# An antibody Fv against an archaeal DUF2073 protein

The binder covers one face of a helix, the loop that follows it and a neighboring strand on an archaeal DUF2073 domain-containing protein. Structures and outcomes here all come from computation, and no affinity has been measured.

Target: MKIEIISEKVTRRLSSSDKVRMIIERVKGKSILVLEERLRPEEQAELIKETMLEIDFRDFNGIEVVTLNGEKKGGKITVVAPSDIVEVTREGDMISLMYVAGCIK

Starting Fv: VH: QVQLQESGPGLVKPSQTLSLSCTVSGGSISDSDYLWSWIRQYPGKGLEWIGYIYDGGRTNYNPSLKSRITISQHTSENQFSLKLNSVTVADTAVYYCARLNYETKRGLDFAIWGQGTMVTVSS VL: QSVLTQPPSASGSPGQSVTISCTGTSSDGWIIILVSWYQHHPGKAPKLIISEASKRPSGVPDRFSGSKSGNTASLTVSGLQAEDEAEYYCSSIGLKGRAVFGGGTKLTVL

Modelled complex:
């Protein structure tokens, strides 16, 4: 399992559809993504719809998404992870990642 | 016009398996734009999603019921079914089948419902 | 505990407006992004009245409107009529592809 940090410079050049496809491909490949942005409303809606298309209870059970929104420009981070491997939670100004019980590979 | 109709026994004894079918008319169970869903409601209580089946027999289930549920497609009969194992009085409800819109340019919503069938679990 | 919280009841007089809320228990707002609203008259099948938080399906009167802000979706019924007396449910599908329903709101037309 990888952690991939993708700069805003990279994601800003992607179309909304290409960004969503990239997120799903990487997370299906068992990566945890850290994006330096908050997803736009249309991207959030598309992510839900496209994630649903990929769900297979044997292989991919959806995603965890948590955004840490600062009051200022520089505080926006979105963490996306496969939900069958990692639980992602927000605790105030912190994002915590924990293994799902019984899932170690 | 697409229509859904539930069928099955109205009375089931505790510990048995509840089996229901939903017949699709005016459309095809194989239409990839849709998910085929079961939803239930206790009298005087709210709606509870049970699960759905789609594309090649893929399923998704309510976690609280997952260990007891099987949803299946029966393409030759244009039907899908629900089996719920080990029922108790708590499973007494009106059971609906519903079509979940899945088309990428439309919302994710239950636009078409069956009329519902009452299932009572009683000895 | 329901992931989507609705008030158990709401009321208004004919011609008035009523707003019913649907609030996610998570603070991130993801659960309400694709919220839908259903009208349910006892003894009948539920009827879809709002899709994707604010879209009104064909055949639904324009006095039904939906909106969202933060972690709350809202259904507004304006110009209340006696036929609007029903149970109203919000529902959503989240990032795990699972549907949830709110607890429902009994709307009474006075």
């Amino acid at each position: 399992m990888k952690i991939e940090i993708i700069s805003e410079k990279v994601t800003r050049r992607l179309s909304s559809s290409d960004k969503v496809r990239m997120i799903i491909e990487r997370v299906k490949g068992k990566s945890i993504l850290v994006l330096e942005e908050r997803l736009r409303p249309e991207e959030q809606a598309e992510l839900i719809k496209e994630t649903m298309l990929e769900i297979d209870f044997r292989d991919f059970n959806g995603i965890e998404v948590v955004t840490l929104n600062g009051e200022k420009k520089g505080g926006k981070i979105t963490v996306v992870a496969p939900s069958d491997i990692v639980e992602v939670t927000r605790e105030g100004d912190m994002i915590s990642l924990m293994y799902v019980a019984g899932c170690i590979k | 016009q697409v229509q859904l109709q539930e069928s099955g026994p109205g009375l089931v004894k505790p510990s048995q398996t509840l089996s229901l079918s939903c017949t699709v008319s005016g459309g095809s169970i194989s239409d990839s734009d849709y998910l085929w869903s079961w939803i239930r409601q206790y009298p005087g209580k709210g709606l509870e999603w049970i699960g759905y089946i789609y594309d090649g027999g893929r399923t998704n289930y309510n976690p609280s019921l997952k260990s007891r549920i099987t949803i299946s497609q029966h393409t030759s009969e244009n039907q899908f079914s629900l089996k719920l194992n080990s029922v108790t009085v708590a499973d007494t409800a009106v059971y609906y089948c519903a079509r979940l819109n899945y088309e990428t340019k439309r919302g994710l919503d239950f636009a078409i419902w069956g009329q519902g069938t009452m299932v009572t679990v009683s000895s | 505990q329901s992931v989507l919280t609705q008030p158990p009841s709401a009321s208004g007089s004919p011609g008035q407006s009523v707003t019913i809320s649907c609030t996610g228990t998570s603070s991130d707002g993801w659960i309400i992004i694709l919220v839908s609203w259903y009208q349910h008259h006892p003894g009948k099948a539920p009827k879809l009245i709002i899709s994707e938080a604010s879209k009104r399906p064909s055949g639904v009167p324009d006095r039904f409107s939906g909106s969202k802000s933060g972690n709350t979706a809202s259904l507004t019924v304006s110009g209340l009529q006696a036929e609007d007396e029903a149970e109203y449910y919000c529902s959503s599908i989240g990032l795990k592809g699972r549907a949830v329903f709110g607890g429902g709101t009994k709307l009474t037309v006075l």

Numbering is sequential along each chain. Binder residues are marked heavy or light, and unmarked residues belong to the target. Each trial modifies the incumbent, the best design so far.

## The helix face and neighboring strand

Trial 1 is heavy L100N with light K96R, and the predicted effect is very unfavorable for binding. In the incumbent, heavy L100 grazes M52, while light K96 forms a salt bridge with E64 and rests against S83. The variant cannot be placed reliably, and neither substitution can be blamed alone.

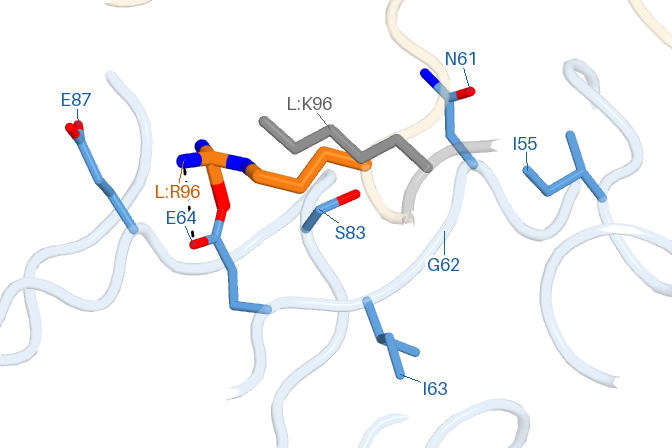
Light K96R near E64 and S83, with the old side chain gray, the new one orange and target residues blue. These views use one predicted model apiece and draw its polar contacts as dashes; a bond that most other predictions lack is treated as absent in the text.

The short version for trial 2, light W30I: likely much worse binding. The tryptophan spans L39, Q44, L47, I48 and V65, whereas the variant has no dependable docking position. Isoleucine is hydrophobic too, but probably too small to cover that patch.

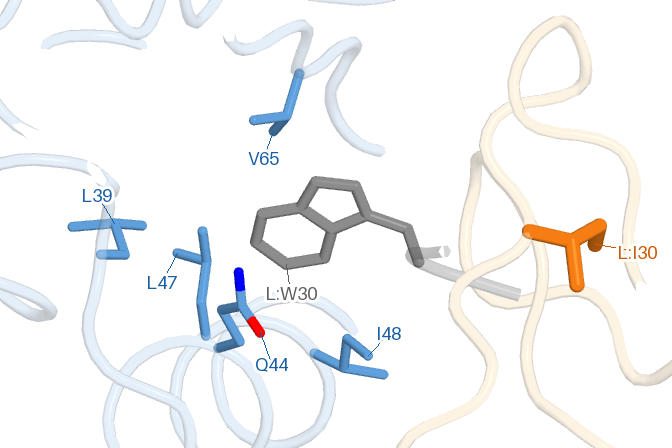
Light W30I laid onto the incumbent's pose, beside L39, Q44, L47, I48 and V65.

Trial 3, heavy T104V with light L95Q, is predicted to destabilize the complex severely. Heavy T104 only brushes K49, E50 and L53. Light L95 nestles among L47, I48, I63 and V65 and makes a backbone-to-backbone hydrogen bond with I63. The variant's placement is uncertain. A polar amide in that greasy site is a plausible cause, though it is not tested alone.

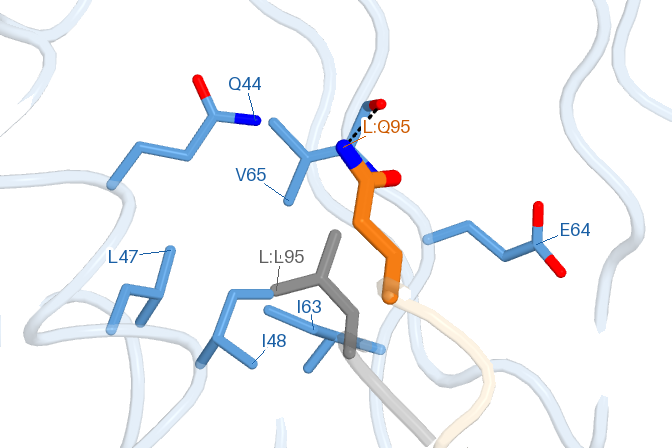
Light L95Q among L47, I48, I63 and V65.

With light D28R in place for trial 4, the binder is expected to fall far short of the incumbent. No convincing complex emerges. The aspartate's faint contact with V65 does not explain this, although the charge reversal may matter.

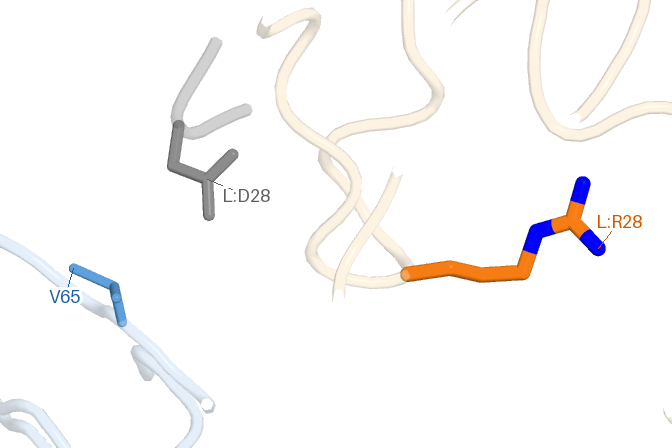
Light D28R laid onto the incumbent's pose, near V65.

Against the incumbent, trial 5's light G97I loses heavily on predicted affinity. The glycine in CDR-L3 skims M52 and I55, and with isoleucine the binder finds no clear orientation. The loop may need glycine's small size or backbone freedom.

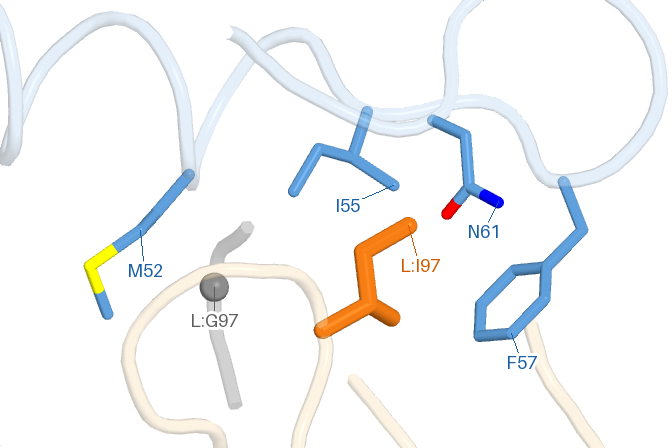
Light G97I near M52, I55, F57 and N61.

## The helix end and the hydrophobic patch

Heavy Y54R, in trial 6, produces tighter predicted binding and becomes the incumbent. The tyrosine in CDR-H2 hydrogen-bonds to the backbone of I55, while the arginine bonds to that of L53. A helix's final turn exposes carbonyl oxygens, which plausibly suit a positively charged donor.

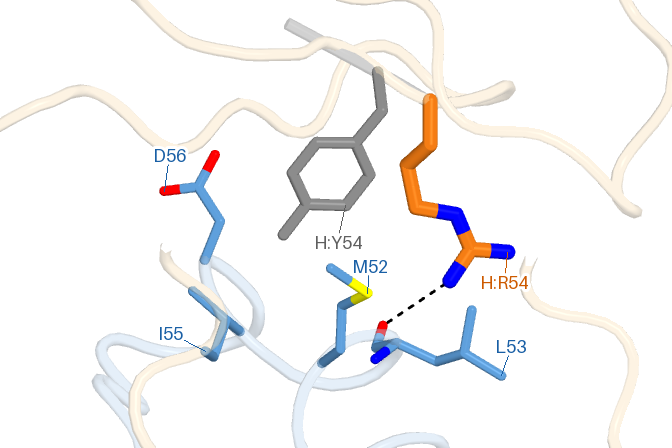
Heavy Y54R beside M52, L53, I55 and D56.

Trial 7 pairs light W30Y with light G97D, and the modelled effect is strongly unfavorable. A smaller, more polar ring replaces the tryptophan on the L39/L47/I48 patch, and a charge replaces the glycine by M52 and I55. Either could explain why the variant does not dock convincingly.

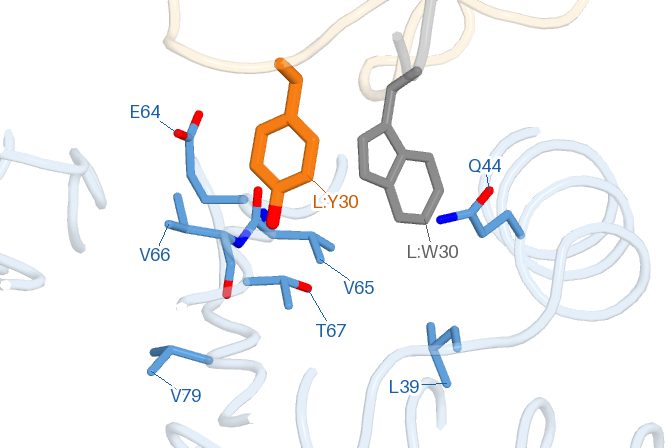
Light W30Y laid onto the incumbent's pose, near L39, Q44, E64 and V65.

The short version for trial 8, light L95F: likely better binding, so it is carried forward. Phenylalanine keeps leucine's contacts with L47, I48, I63 and V65, along with the backbone bond to I63. Light I33 gains P41, while light W30 gives up Q44 and V65. The larger ring probably fills the hydrophobic site more completely.

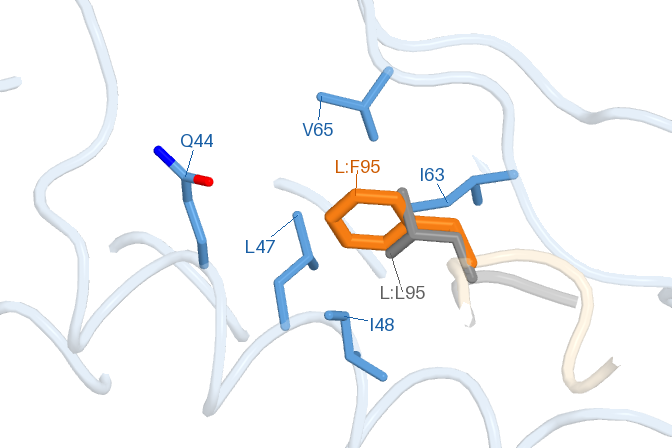
Light L95F among Q44, L47, I48, I63 and V65.

Trial 9, heavy Y52N with light L34T, is computed to destabilize the complex. Heavy Y52 lies against M52 and light L34 against A45 and I48, but their replacements only graze M52 and I48, respectively. Light I33 trades P41 for I48. Both substitutions are smaller and more polar, so reduced helix coverage is a reasonable explanation.

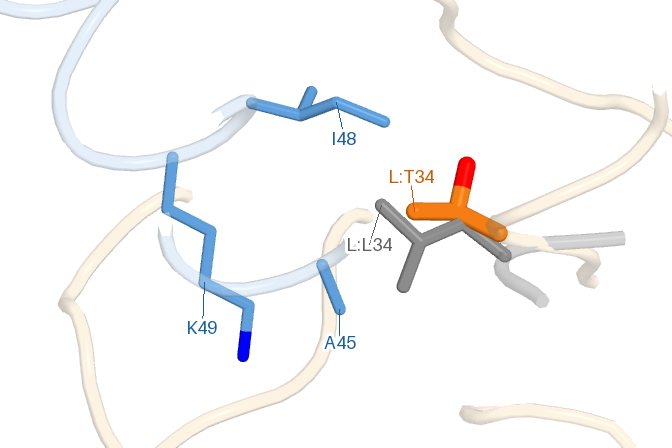
Light L34T beside A45, I48 and K49.

With light G29I/G94M in trial 10, the binder is predicted to underperform the incumbent badly. Before and after, light position 29 makes no lasting contact and light position 94 just brushes I48. Light I93 picks up I48, but light F95 loses its backbone bond to I63. Replacing the glycines may distort the loops.

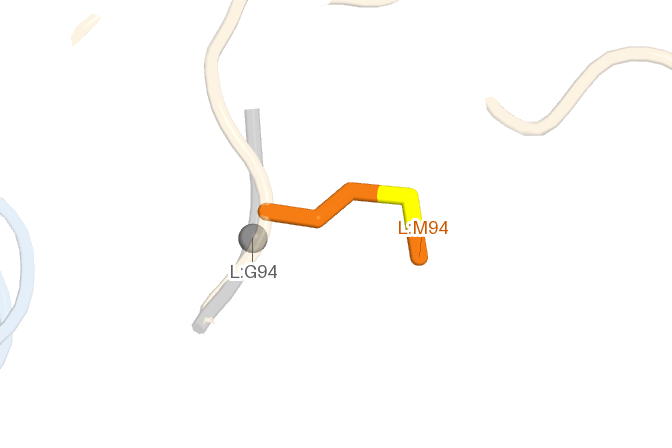
Light G94M, with no target residue close enough to draw.

Against the incumbent, trial 11's light I31L/K96R loses on predicted affinity. Neither residue at light position 31 engages the target steadily, and light R96 preserves the E64 salt bridge and S83 contact. Light I33 lets go of P41, but the contacts offer little else to explain the result.

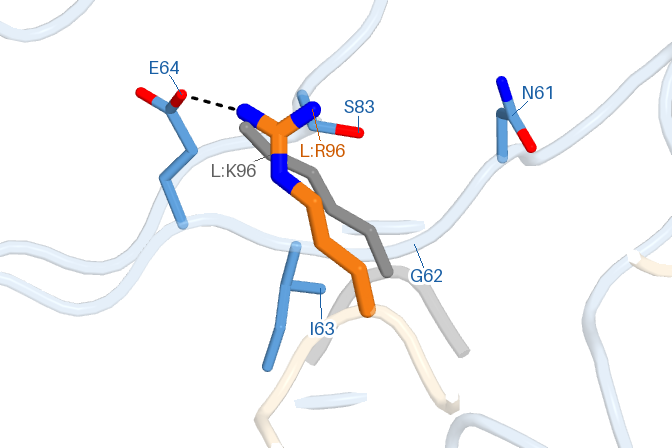
Light K96R beside E64, S83 and N61.

## CDR-H2 and the target loop

Heavy T59I/G107W, in trial 12, produces tighter modelled binding, and both substitutions join the incumbent. Where heavy T59 hardly reaches F57, isoleucine presses against it and forms a backbone-to-backbone hydrogen bond. Heavy G57 gains a backbone bond to the target's R58, heavy R58 settles against E54, and light I33 loses P41. Heavy G107 grazed K49, whereas the tryptophan has no persistent contact. Nonpolar packing on F57 is an appealing explanation, but the tryptophan could contribute indirectly.

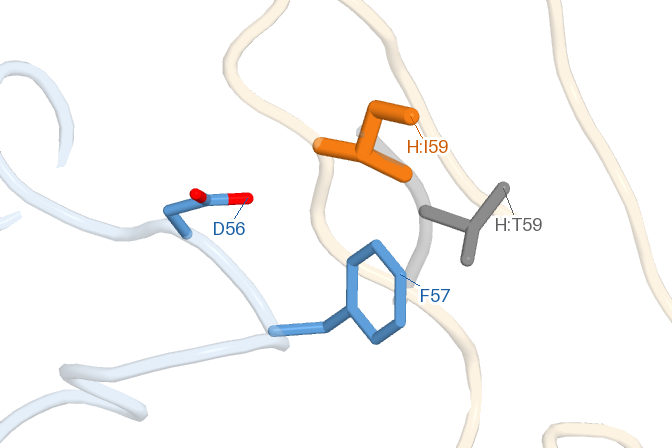
Heavy T59I beside D56 and F57.

Trial 13 is heavy R58K/N60K, with a very unfavorable predicted effect. Heavy R58, despite sitting near the like-charged K28, forms a salt bridge with E54 and lies against E54 and D56. Lysine retains only the D56 contact. Heavy position 60 moves from packing on I55 to touching and hydrogen-bonding N61, and heavy K105 gains a salt bridge with E46. These gains apparently cannot replace the hold on E54 and I55.

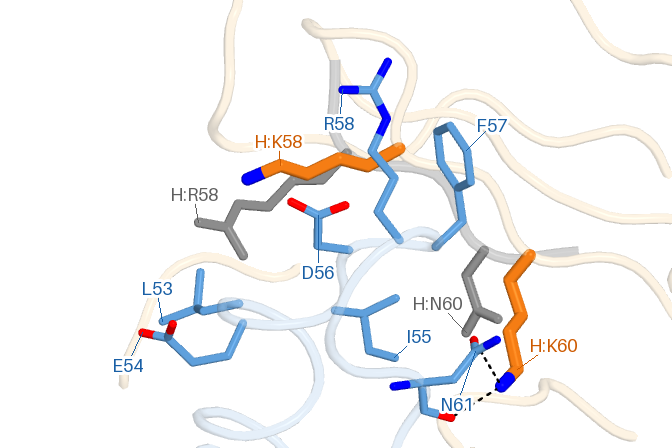
Heavy R58K/N60K near E54, I55, D56 and N61.

The short version for trial 14, heavy R58Y/L108F: likely much worse binding. Tyrosine rests on I55 in place of arginine's E54 and D56 contacts, and heavy F108 keeps M52 but drops K49. Heavy G57 and heavy I59 lose their grip on the target loop, while light I33 gains I48 and light L34 gains K49. Losing the E54 salt bridge is a suspect again, though neither trial isolates it.

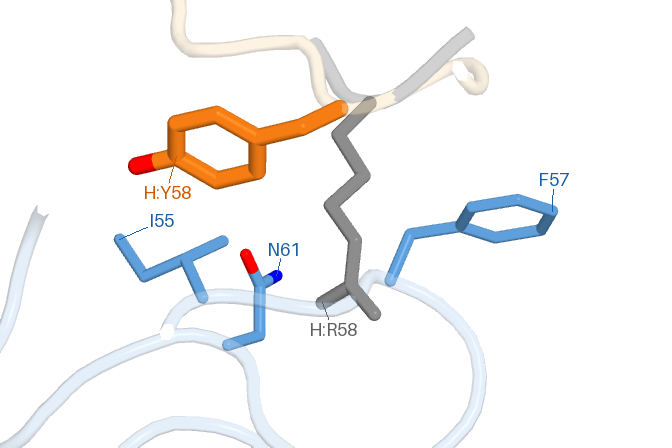
Heavy R58Y near I55, F57 and N61, with the incumbent laid onto the variant's pose.

## The rim of the interface

Trial 15, heavy K105R with light G97N, is expected to destabilize the complex greatly. Heavy position 105 goes from no stable contact to grazing K49, and light N97 leans on I55 and G62 where glycine skimmed M52 and I55. Heavy Y52 gains a bond to the M52 backbone, and light I33 and light L34 pick up I48 and K49. However, light F95 loses a contact with Q44 and its I63 backbone bond, suggesting that the added side chain displaces CDR-L3.

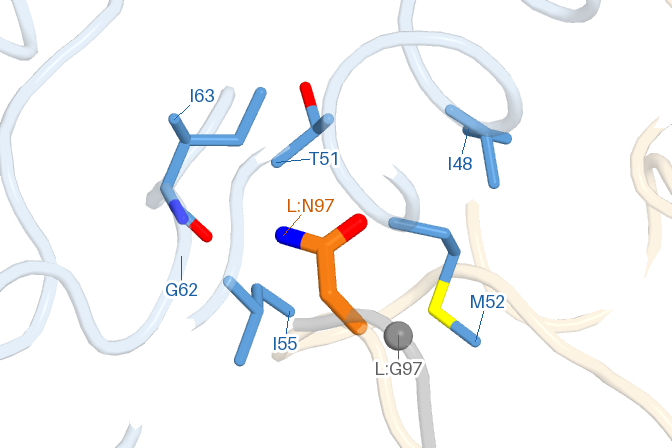
Light G97N near M52, I55, G62 and I63.

With light I31D in trial 16, the binder is predicted to underperform the incumbent. Neither side chain holds a target contact, so the effect is presumably indirect. Heavy L35 gains packing on M52, heavy Y52 bonds to the M52 backbone and heavy Y102 to E50, but light F95 again loses its bond to I63.

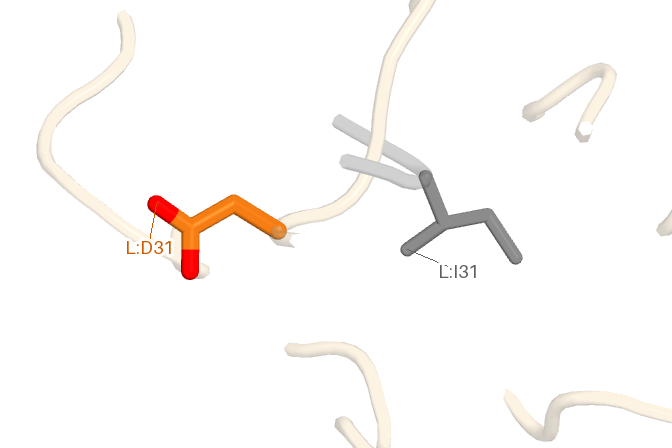
Light I31D with the incumbent laid onto the variant's pose and no target residue close enough to draw.

Against the incumbent, trial 17's light G29N roughly ties on predicted affinity and is not kept. The position stays out of steady contact and seems to tolerate asparagine. Heavy L35 gains M52, while heavy R58 loses its packing against E54.

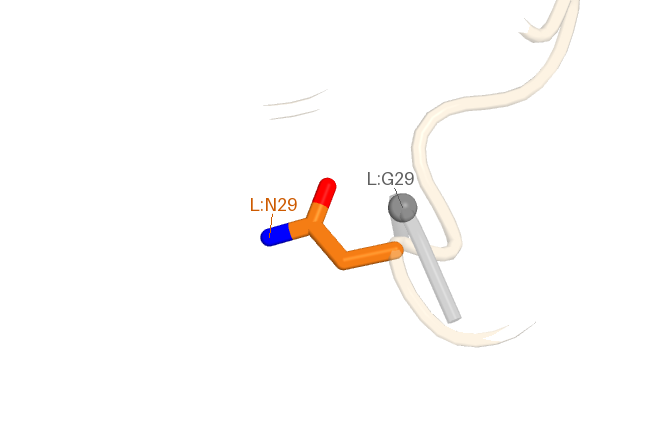
Light G29N, with no target residue near enough to show.

## What this target wants

The best design combines heavy Y54R/T59I/G107W with light L95F. Its interface is modelled with confidence, and it is predicted to bind far better than the starting Fv.

Final Fv: VH: QVQLQESGPGLVKPSQTLSLSCTVSGGSISDSDYLWSWIRQYPGKGLEWIGYIRDGGRINYNPSLKSRITISQHTSENQFSLKLNSVTVADTAVYYCARLNYETKRWLDFAIWGQGTMVTVSS VL: QSVLTQPPSASGSPGQSVTISCTGTSSDGWIIILVSWYQHHPGKAPKLIISEASKRPSGVPDRFSGSKSGNTASLTVSGLQAEDEAEYYCSSIGFKGRAVFGGGTKLTVL

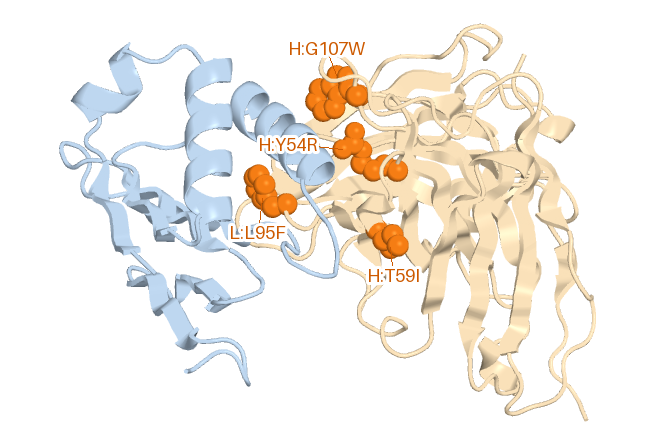
The final complex, with the target pale blue, the binder pale orange and the substituted side chains as orange spheres.

The predictions favor nonpolar coverage of the helix and adjacent strand. Phenylalanine at light 95 suits the L47/I48/I63/V65 site, and every docked variant that loses its backbone bond to I63 fares worse. Light I33 and light L34 cover the helix around A45, while heavy Y52, heavy Y102, heavy L108 and light I93 surround M52. Light W30 resists replacement in the earlier designs, although it is not among the final complex's main contacts.

Around that core, the models favor arginine at heavy 54 for the L53 backbone and at heavy 58 for E54, plus isoleucine at heavy 59 against F57, though the last two rest on paired substitutions. Light K96 pairs with E64, and light D28 with R90 in the final model.

The predictions argue against smaller or more polar residues on the hydrophobic face, reversing the charge of light D28, and replacing light G97. Even a position without direct contact, such as light I31, can cost predicted affinity when changed.